Nanobody against an expansin-like EG45 domain protein: what each replacement did at the interface

Target, an expansin-like EG45 domain-containing protein from Leotiomycetes: MHLSTTLSFAAATLPLAYGAILAERATSARATWYGGTNAGACSFNGYTRPSGVYGAALGLNLYGKAAQCGACVSITNGSGKKIIAMVVDECPSGCAGKTFDLFPDGFAALANPSAGEIDISWDYVTCPVTGPFKLRTKSGSSQHWFAIQVYNANQAITKVEISADGSSWTSASRETYNYWLLPSGTNGATTVQVRVTAKSGKSIVTKNVSVAEGSTATAESNF
Starting binder, a nanobody (VHH): QVQLQESGGGLVQPGGSLTLSCAASGYTFSNNIIGWFRQAPGKENEGVAAISSGYGVTTYADSVKGRFTISRDNAKDTVYLRMNSLKPEDTAIYYCASIRSGNLKRRNAAYWGQGTQVTVSS

Folding the sequences together gives this model.
């Protein structure tokens, strides 16, 4: 009789498989640095990132027509040092072979700037924002052409819907400059409700949002 | 219209010092990196040093590290390159440029100055 082989084999494999699955979440990439601009492709002009959150531009393949605007990432260098950065810009050219183009202070926190380019790993994380997310309408917004931005959200936004009455909802289209657009306007409504859905699938409705340009509104909470 | 103008070049003996200036006009510094580049006769153009406009982050080529210092005076919209312990191999035309990346080895400059000659000769 050669033995009880079943006992030793089953116990050894389950713990290793579980641990390996958890360890595979981070993605390898490159990081460089540039001058940095809050007037970048995500149109976050005038928005101040939370303390300790650096700025980043995202390579074209990851930018996804603004889909990642306002998302936070954890970036880890080869020695295990980490930063948190928010996507605020796109790097459409000159980023060949790189994933992140960091603001100068963010790169300096990971490496000597004279390195110019480093290997990193990264993953999405919840932004460490405080308070509720906010909404603002674009210059030129009106009941005839409506455009709204979500900012200060703690997650990436996947859907924005507009209603005049709280029961009939129309999906707005996200533009590459990170506004959500109804090109035919709001059917005469001068105030609307705005339903924002985050990457987690959670939705929050903000009522009494003016459609007029340069308007702001504050949600009840974040996600 | 952006203009970059270098000054401060000249003839100096080995071991000597010079300070180059790069004055910018028609330009908003908040989003820019200003770099110094040099081209010696028969050599490729090489990045020397760069400084971020709003963050003060600096970078240097290995060949000049410890000898050259880049700095900025925001009030004057001017970037300086202080060059100490000069060697004959530092002889080149020095250009300042507005660049998009802090990686001196992979450069696409948007605007260039006209250059200033530095000659280190015994």
């Amino acid at each position: 009789m050669h033995l009880s082989t079943t006992l030793s084999f089953a116990a050894a494999t389950l713990p290793l498989a579980y641990g390996a699955i958890l360890a595979e979440r981070a993605t390898s990439a490159r990081a460089t640095w540039y001058g940095g601009t809050n007037a970048g492709a995500c149109s976050f002009n005038g928005y101040t990132r939370p303390s300790g959150v650096y700025g980043a531009a995202l390579g074209l393949n990851l930018y996804g027509k603004a889909a990642q605007c306002g998302a936070c990432v954890s970036i880890t260098n080869g020695s295990g040092k980490k930063i948190i950065a928010m996507v605020v810009d796109e790097c459409p050219s000159g980023c060949a072979g790189k994933t992140f183009d960091l603001f100068p202070d963010g790169f300096a926190a990971l490496a000597n700037p004279s390195a110019g380019e480093i290997d990193i790993s990264w993953d999405y994380v919840t932004c460490p924002v405080t308070g509720p997310f906010k909404l603002r309408t674009k210059s030129g917004s009106s009941q005839h052409w409506f455009a709204i931005q979500v900012y200060n959200a703690n997650q990436a936004i996947t859907k924005v819907e507009i209603s005049a009455d709280g029961s009939s909802w129309t999906s707005a289209s996200r533009e590459t400059y990170n506004y959500w657009l109804l090109p035919s306007g709001t059917n005469g409504a001068t105030t609307v409700q705005v339903r924002v859905t985050a990457k987690s699938g959670k939705s929050i409705v903000t009522k009494n949002v003016s459609v007029a340009e340069g308007s702001t509104a504050t949600a009840e909470s974040n996600f | 219209q952006v203009q970059l103008q270098e000054s401060g070049g000249g003839l100096v003996q080995p071991g000597g010092s010079l300070t180059l200036s790069c004055a910018a006009s028609g330009y908003t510094f908040s989003n820019n990196i200003i770099g110094w580049f040099r081209q010696a006769p028969g050599k490729e153009n090489e990045g020397v040093a760069a400084i971020s406009s709003g963050y003060g982050v600096t970078t240097y080529a290995d060949s000049v590290k410890g000898r050259f210092t880049i700095s900025r005076d925001n009030a004057k919209d001017t970037v300086y390159l202080r060059m100490n312990s000069l060697k004959p191999e530092d002889t080149a035309i020095y250009y300042c440029a507005s660049i998009r990346s802090g990686n001196l080895k992979r450069r696409n400059a948007a605007y260039w100055g006209q250059g200033t000659q530095v000659t280190v000769s015994s």

No assay stands behind any of this: the structures are computed, and so is every effect on binding. Residue numbers simply count along each chain as shown, so they won't match the usual antibody schemes.

The site on the target centres on Trp33, Tyr34 and Gly35, with Pro104 and Asp105 on one side, Pro113 and Ser114 close by, and Gly116 and Glu117 further along. In the starting model, binder Ile33 (CDR1) sat against Trp33, Tyr34 and Gly35. From CDR2, Ser52 touched Pro104, Tyr55 covered Phe103, Pro104 and Asp105, Val57 lay against Trp33, Pro104 and Pro113, and Thr59 met Trp33, Pro113 and Ser114. Tyr60, just past CDR2, gave a backbone hydrogen bond to Ser114. CDR3 supplied polar contacts: Ser101 and Gly102 to Trp33, Asn103 and Arg106 to Glu117. Each round below was built on the running best at that point.

The first round tried Val57→Met in CDR2. For this variant, binding to the target probably deteriorates, so the start stayed the running best. Val57 had filled a greasy patch formed by target Trp33, Pro104 and Pro113. Met is also greasy but longer and floppier, and the model could not place it with confidence. My inference is that the patch suits a compact side chain.

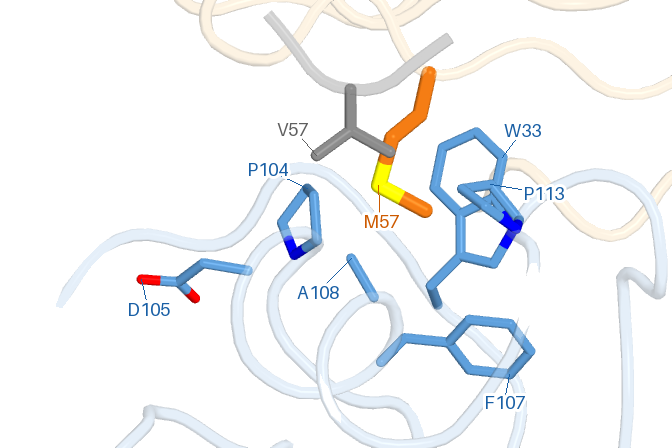
Val57→Met in close-up, old side chain gray, new one orange and target residues blue, including Trp33, Pro104 and Pro113. Each close-up shows one of several predicted models, with close polar atoms joined by dashes; the discussion ignores those that don't recur across predictions.

Next came Arg106→Val in CDR3. It leaves the binder a weaker binder, by prediction, and the start was kept. Arg106 had formed a salt bridge with target Glu117. Val carries no charge and cannot replace that, which is probably the reason, though its own placement was uncertain.

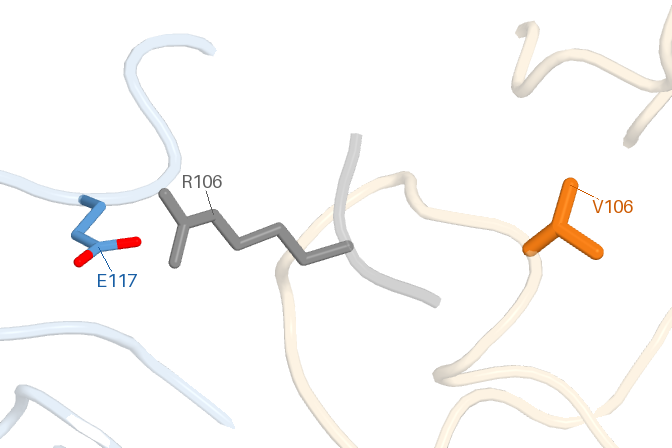
Arg106→Val, laid onto the earlier design's pose, with target Glu117.

Then Asn103→Asp, also in CDR3. Adding it to the binder should make binding tighter, and it became the running best. That is surprising on paper: Asn103 had touched target Gly116 and hydrogen-bonded to Glu117, whereas Asp103 kept the Gly116 contact but put a negative charge near another one. Elsewhere, binder Arg100 picked up a contact with target Tyr34, which may have helped, but the contacts don't settle it.

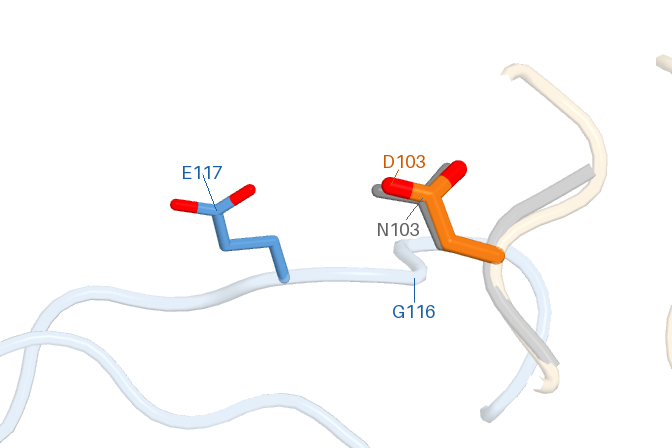
Asn103→Asp in close-up, with target Gly116 and Glu117.

On that background, Ser52→Arg was tried in CDR2. The replacement is expected to weaken the complex with the target badly, so Asp103 stayed in the running best. Ser52 was a small residue resting on target Pro104. Arg is far bulkier and charged, and no reliable position was found for it; size is the likeliest problem.

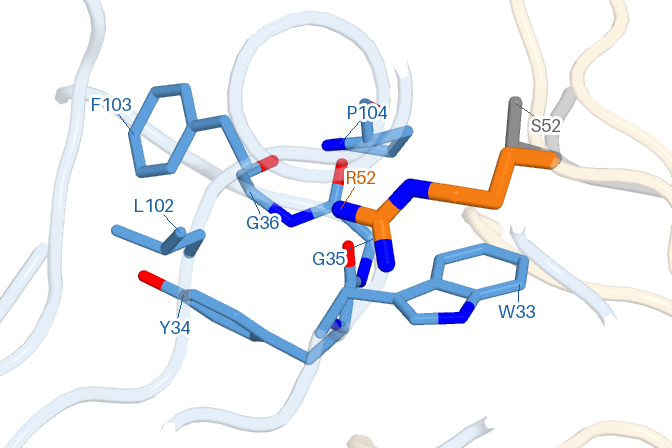
Ser52→Arg, laid onto the earlier design's pose, with target residues including Trp33, Phe103 and Pro104.

Lys105→Val in CDR3 followed. For this variant, binding probably deteriorates, and by a lot; the running best was unchanged. Lys105 had only grazed target Ala115, so the lost contact doesn't account for so large a drop. Val's position was unclear too, and I would leave the cause open.

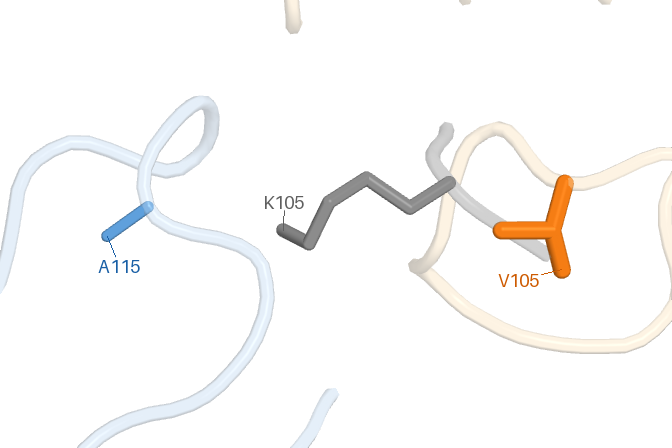
Lys105→Val, laid onto the earlier design's pose, with target Ala115.

Asp103→Glu kept the charge at position 103 and lengthened the side chain. It leaves the binder a much weaker one, according to the model, and Asp103 was retained. Asp103 touched target Gly116 with Glu117 nearby. Glu has the same charge, so the extra length is the natural suspect, although the model was unsure where it would sit.

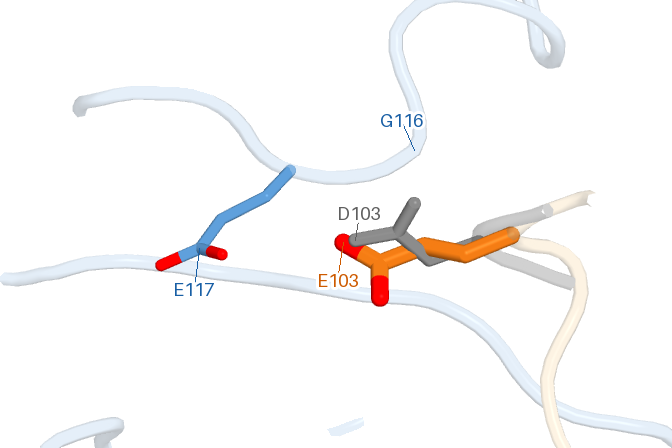
Asp103→Glu in close-up, with target Gly116 and Glu117.

Gly102→Ala was about as small as a replacement gets. Adding it to the binder should make binding far weaker, and the running best stood. Gly102 shared a backbone-to-backbone hydrogen bond with target Trp33. Ala can in principle make the same bond, so the added methyl group may have been poorly tolerated there, but its modelled placement was not dependable.

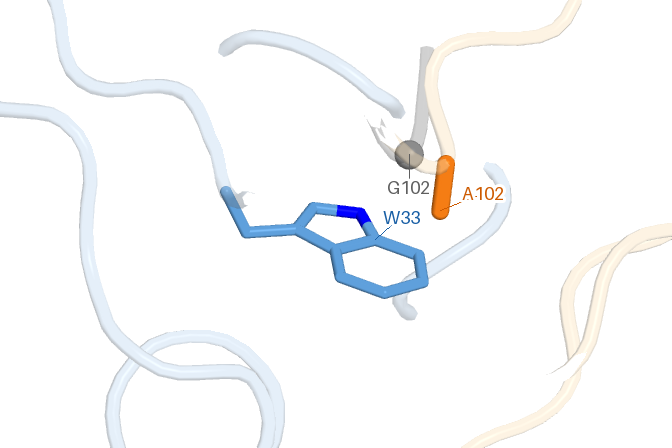
Gly102→Ala, laid onto the earlier design's pose, with target Trp33.

Arg100→Val went after the residue that had begun touching target Tyr34. It is expected to weaken the complex with the target severely, so Arg100 remained. Val is shorter and has no charge or polar group, and the model settled on no clear position for it. Loss of reach or polarity is a fair guess.

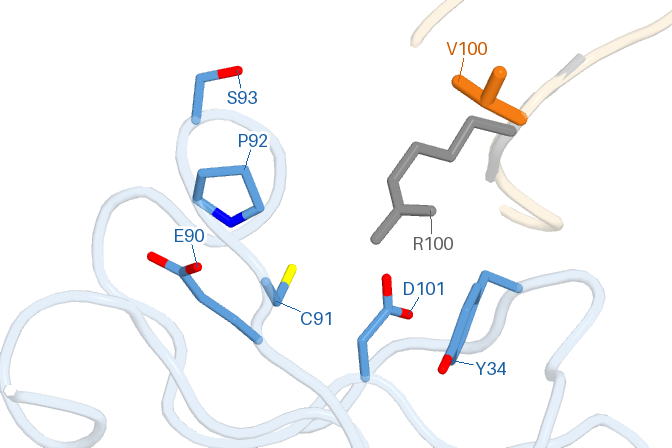
Arg100→Val in close-up, with target residues including Tyr34, Pro92 and Asp101.

A double replacement came next, Ser101→Met/Arg106→Leu. For this variant, binding to the target probably deteriorates sharply, and the running best was kept. Ser101 now made only slight contact with target Trp33, while the Arg106 side chain hydrogen-bonded to the backbone of Gly94, with the like charge of Lys98 close by. Leu cannot make that hydrogen bond, but the two changes came together, so the blame can't be divided.

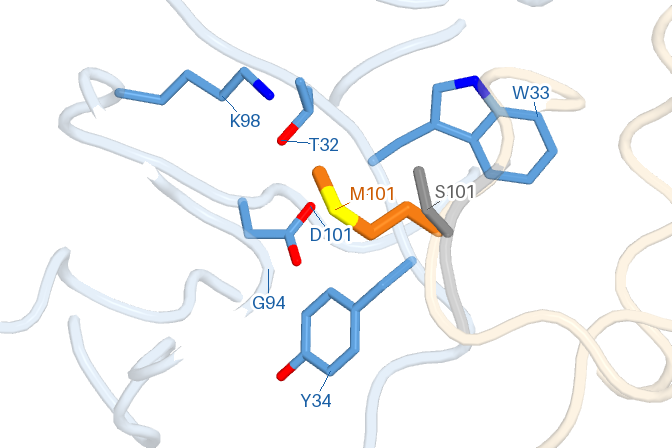
Ser101→Met in close-up, with target residues including Trp33, Gly94 and Lys98.

The same two positions were then changed to Ser101→Pro/Arg106→Tyr. This pair leaves the binder a far weaker binder in the model, and again nothing was carried forward. Both old residues had the contacts just described, and neither newcomer was placed convincingly. Pro stiffens a loop and Tyr lacks Arg's positive charge; either could hurt, and this round can't say which did.

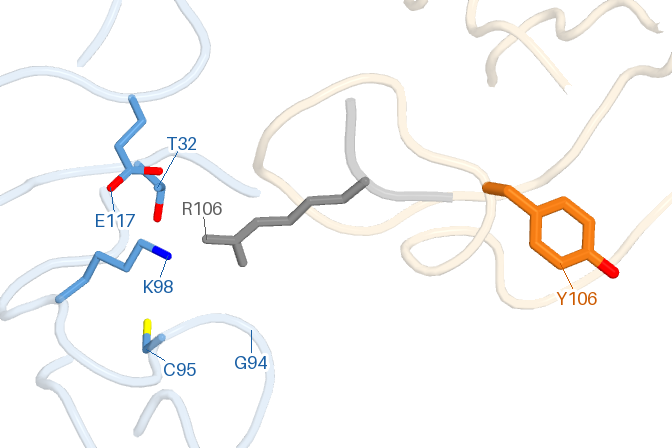
Arg106→Tyr, laid onto the earlier design's pose, with target residues including Gly94, Lys98 and Glu117.

Val57→Ile/Gly102→Ser was another pair. Adding both to the binder should make binding much weaker, so Val57 and Gly102 stayed. Val57 still filled the patch of target Trp33, Pro104 and Pro113, and Gly102 still held its backbone bond to Trp33. The drop resembles that of Gly102→Ala, which hints at position 102, but Ile57 was never tested alone.

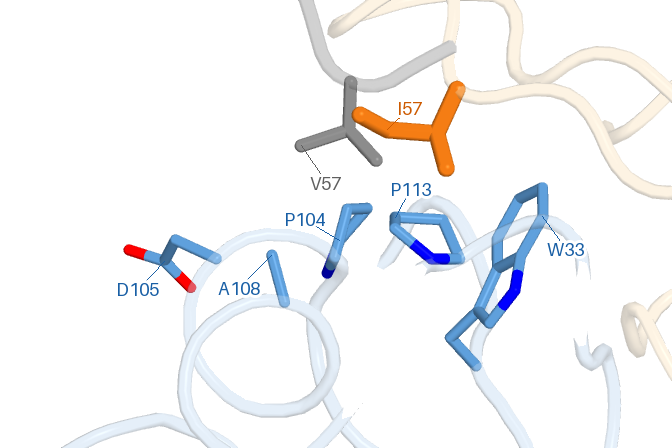
Val57→Ile in close-up, with target residues including Trp33, Pro104 and Pro113.

Thr59→Ser trimmed a CDR2 residue by one methyl group. This replacement is expected to strengthen the complex with the target, and it joined Asp103 in the running best. Oddly, the contacts got thinner: Thr59 had touched target Trp33, Pro113 and Ser114 and hydrogen-bonded to Ser114, while Ser59 kept only Trp33. Nothing in the contact picture explains the gain.

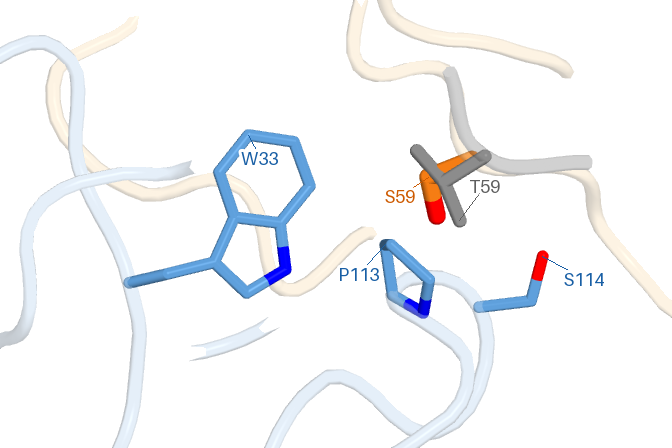
Thr59→Ser in close-up, with target Trp33, Pro113 and Ser114.

Its neighbour was next, Thr58→Met. For this variant, binding probably persists about unchanged, and the running best kept Thr58. Both side chains only skimmed target Pro113 and Ser114, so a residue this peripheral would be expected to matter little.

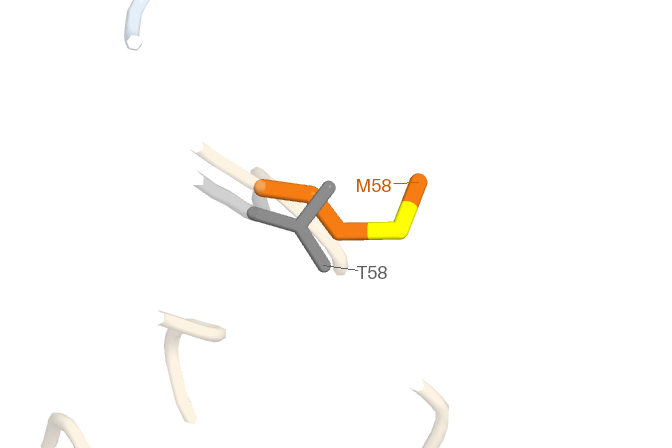
Thr58→Met in close-up, with no target residue near enough to be drawn.

Asp103→Leu went back to position 103, this time removing the charge. It leaves the binder a weaker binder, by prediction, and Asp103 was retained. Leu still touched target Gly116 and no longer put a negative charge near Glu117. Ser101 even gained a hydrogen bond to the backbone of Trp33. So relieving the apparent repulsion did not pay; perhaps a greasy side chain is out of place in such polar surroundings.

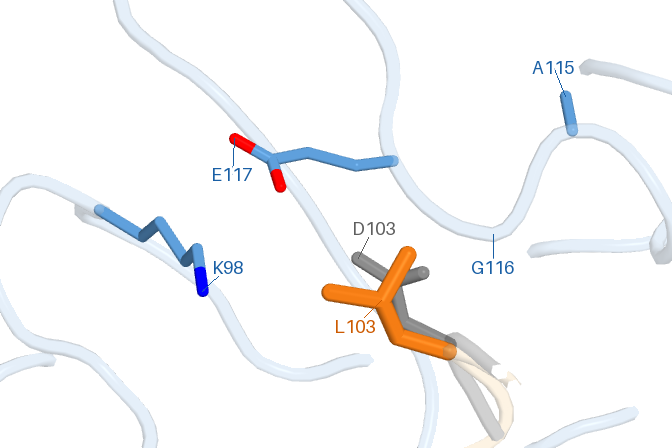
Asp103→Leu in close-up, with target residues including Lys98, Gly116 and Glu117.

Gly102→Phe put a large ring where there had been no side chain. Adding it to the binder should make binding far weaker, and Gly102 stayed. The glycine's backbone bond to target Trp33 was again what was at stake, and Phe had no trustworthy position. Sheer bulk is the simplest explanation.

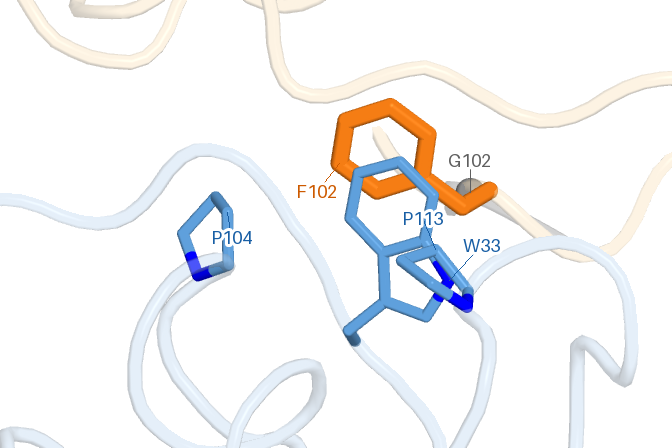
Gly102→Phe, laid onto the earlier design's pose, with target Trp33, Pro104 and Pro113.

Tyr55→Asn replaced the CDR2 aromatic. It is expected to weaken the complex with the target greatly, so Tyr55 was kept. Tyr55 had spread over target Phe103, Pro104 and Asp105. Asn is smaller and has no ring to cover that surface, which probably explains the loss, even though its own pose was unclear.

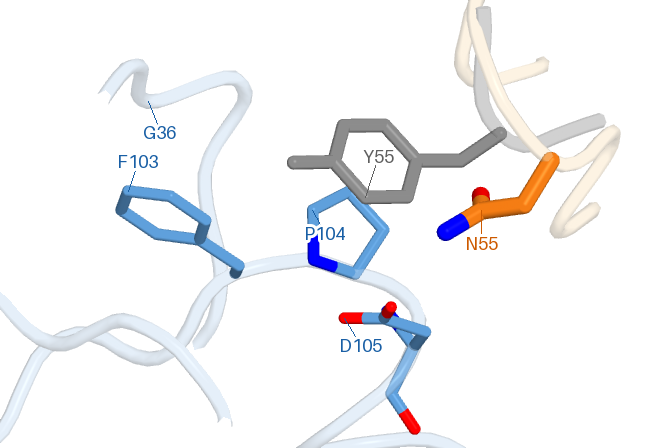
Tyr55→Asn in close-up, with target residues including Phe103, Pro104 and Asp105.

Ser53→Val/Arg100→His changed CDR2 and CDR3 together. For this variant, binding to the target probably improves, and both were carried forward. Position 53 had no steady target contact before or after. Arg100 had touched Tyr34 and Pro92 and formed a salt bridge with Asp101; His100 kept Tyr34 and hydrogen-bonded to Asp101. His thus preserved an aromatic contact and a polar one, but the gain belongs to the pair, since neither was tried alone.

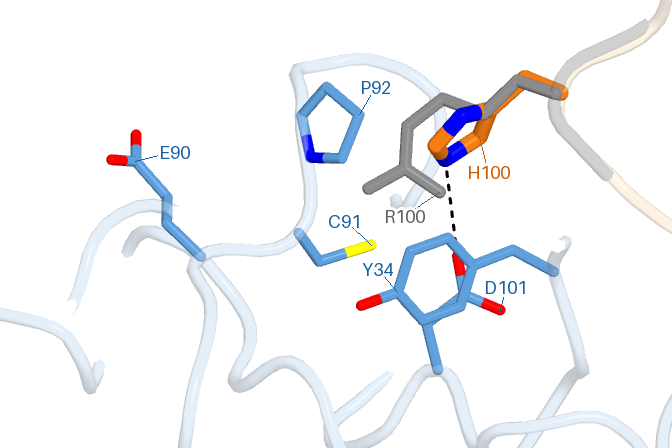
Arg100→His in close-up, with target residues including Tyr34, Pro92 and Asp101.

That pair completed the overall best design, which carries Ser53→Val, Thr59→Ser, Arg100→His and Asn103→Asp. It is predicted to bind far better than the start, with moderate confidence in the modelled interface.

Final binder: QVQLQESGGGLVQPGGSLTLSCAASGYTFSNNIIGWFRQAPGKENEGVAAISVGYGVTSYADSVKGRFTISRDNAKDTVYLRMNSLKPEDTAIYYCASIHSGDLKRRNAAYWGQGTQVTVSS

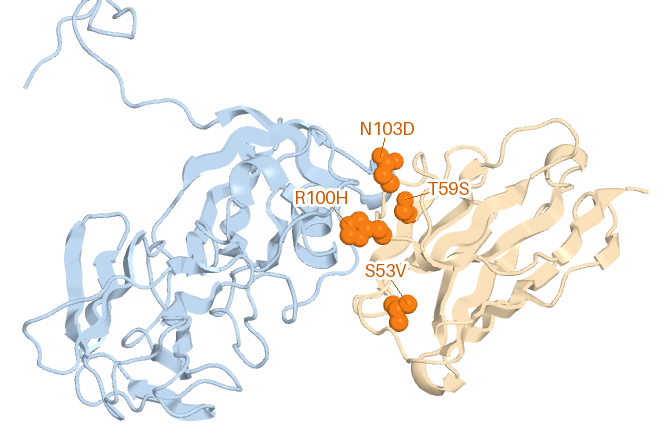
The whole final complex, target pale blue and binder pale orange, with the side chains that differ from the start as orange spheres.

So what does this target seem to want? The predictions favor a compact greasy residue at 57, against Trp33, Pro104 and Pro113: Val beat Met, while Ile was only seen alongside another change. They favor a broad aromatic at 55 over Pro104 and Asp105, and something small at 52. Ile33, on Trp33, Tyr34 and Gly35, was never varied, so keeping it is merely the safe choice.

In CDR3, keep Gly102: Ala and Phe each cost a lot, and Ser did no better in a pair. At 103 the predictions favor Asp over Asn, Glu and Leu, despite nearby Glu117, for reasons the contacts don't show. At 100, use a side chain that can reach Tyr34 and also make a polar contact with Asp101; Arg and His both did, and Val fared badly. Keep Arg106 near Glu117, since Val alone was worse, with Leu and Tyr tested only in pairs. Leave Lys105 alone too, though why it matters is unclear.

At the edge, 58 looks tolerant, and Ser is favored over Thr at 59. Above all, avoid adding bulk at 52 or 102, and don't assume that more contacts mean a better prediction: Thr59→Ser lost several and still came out ahead.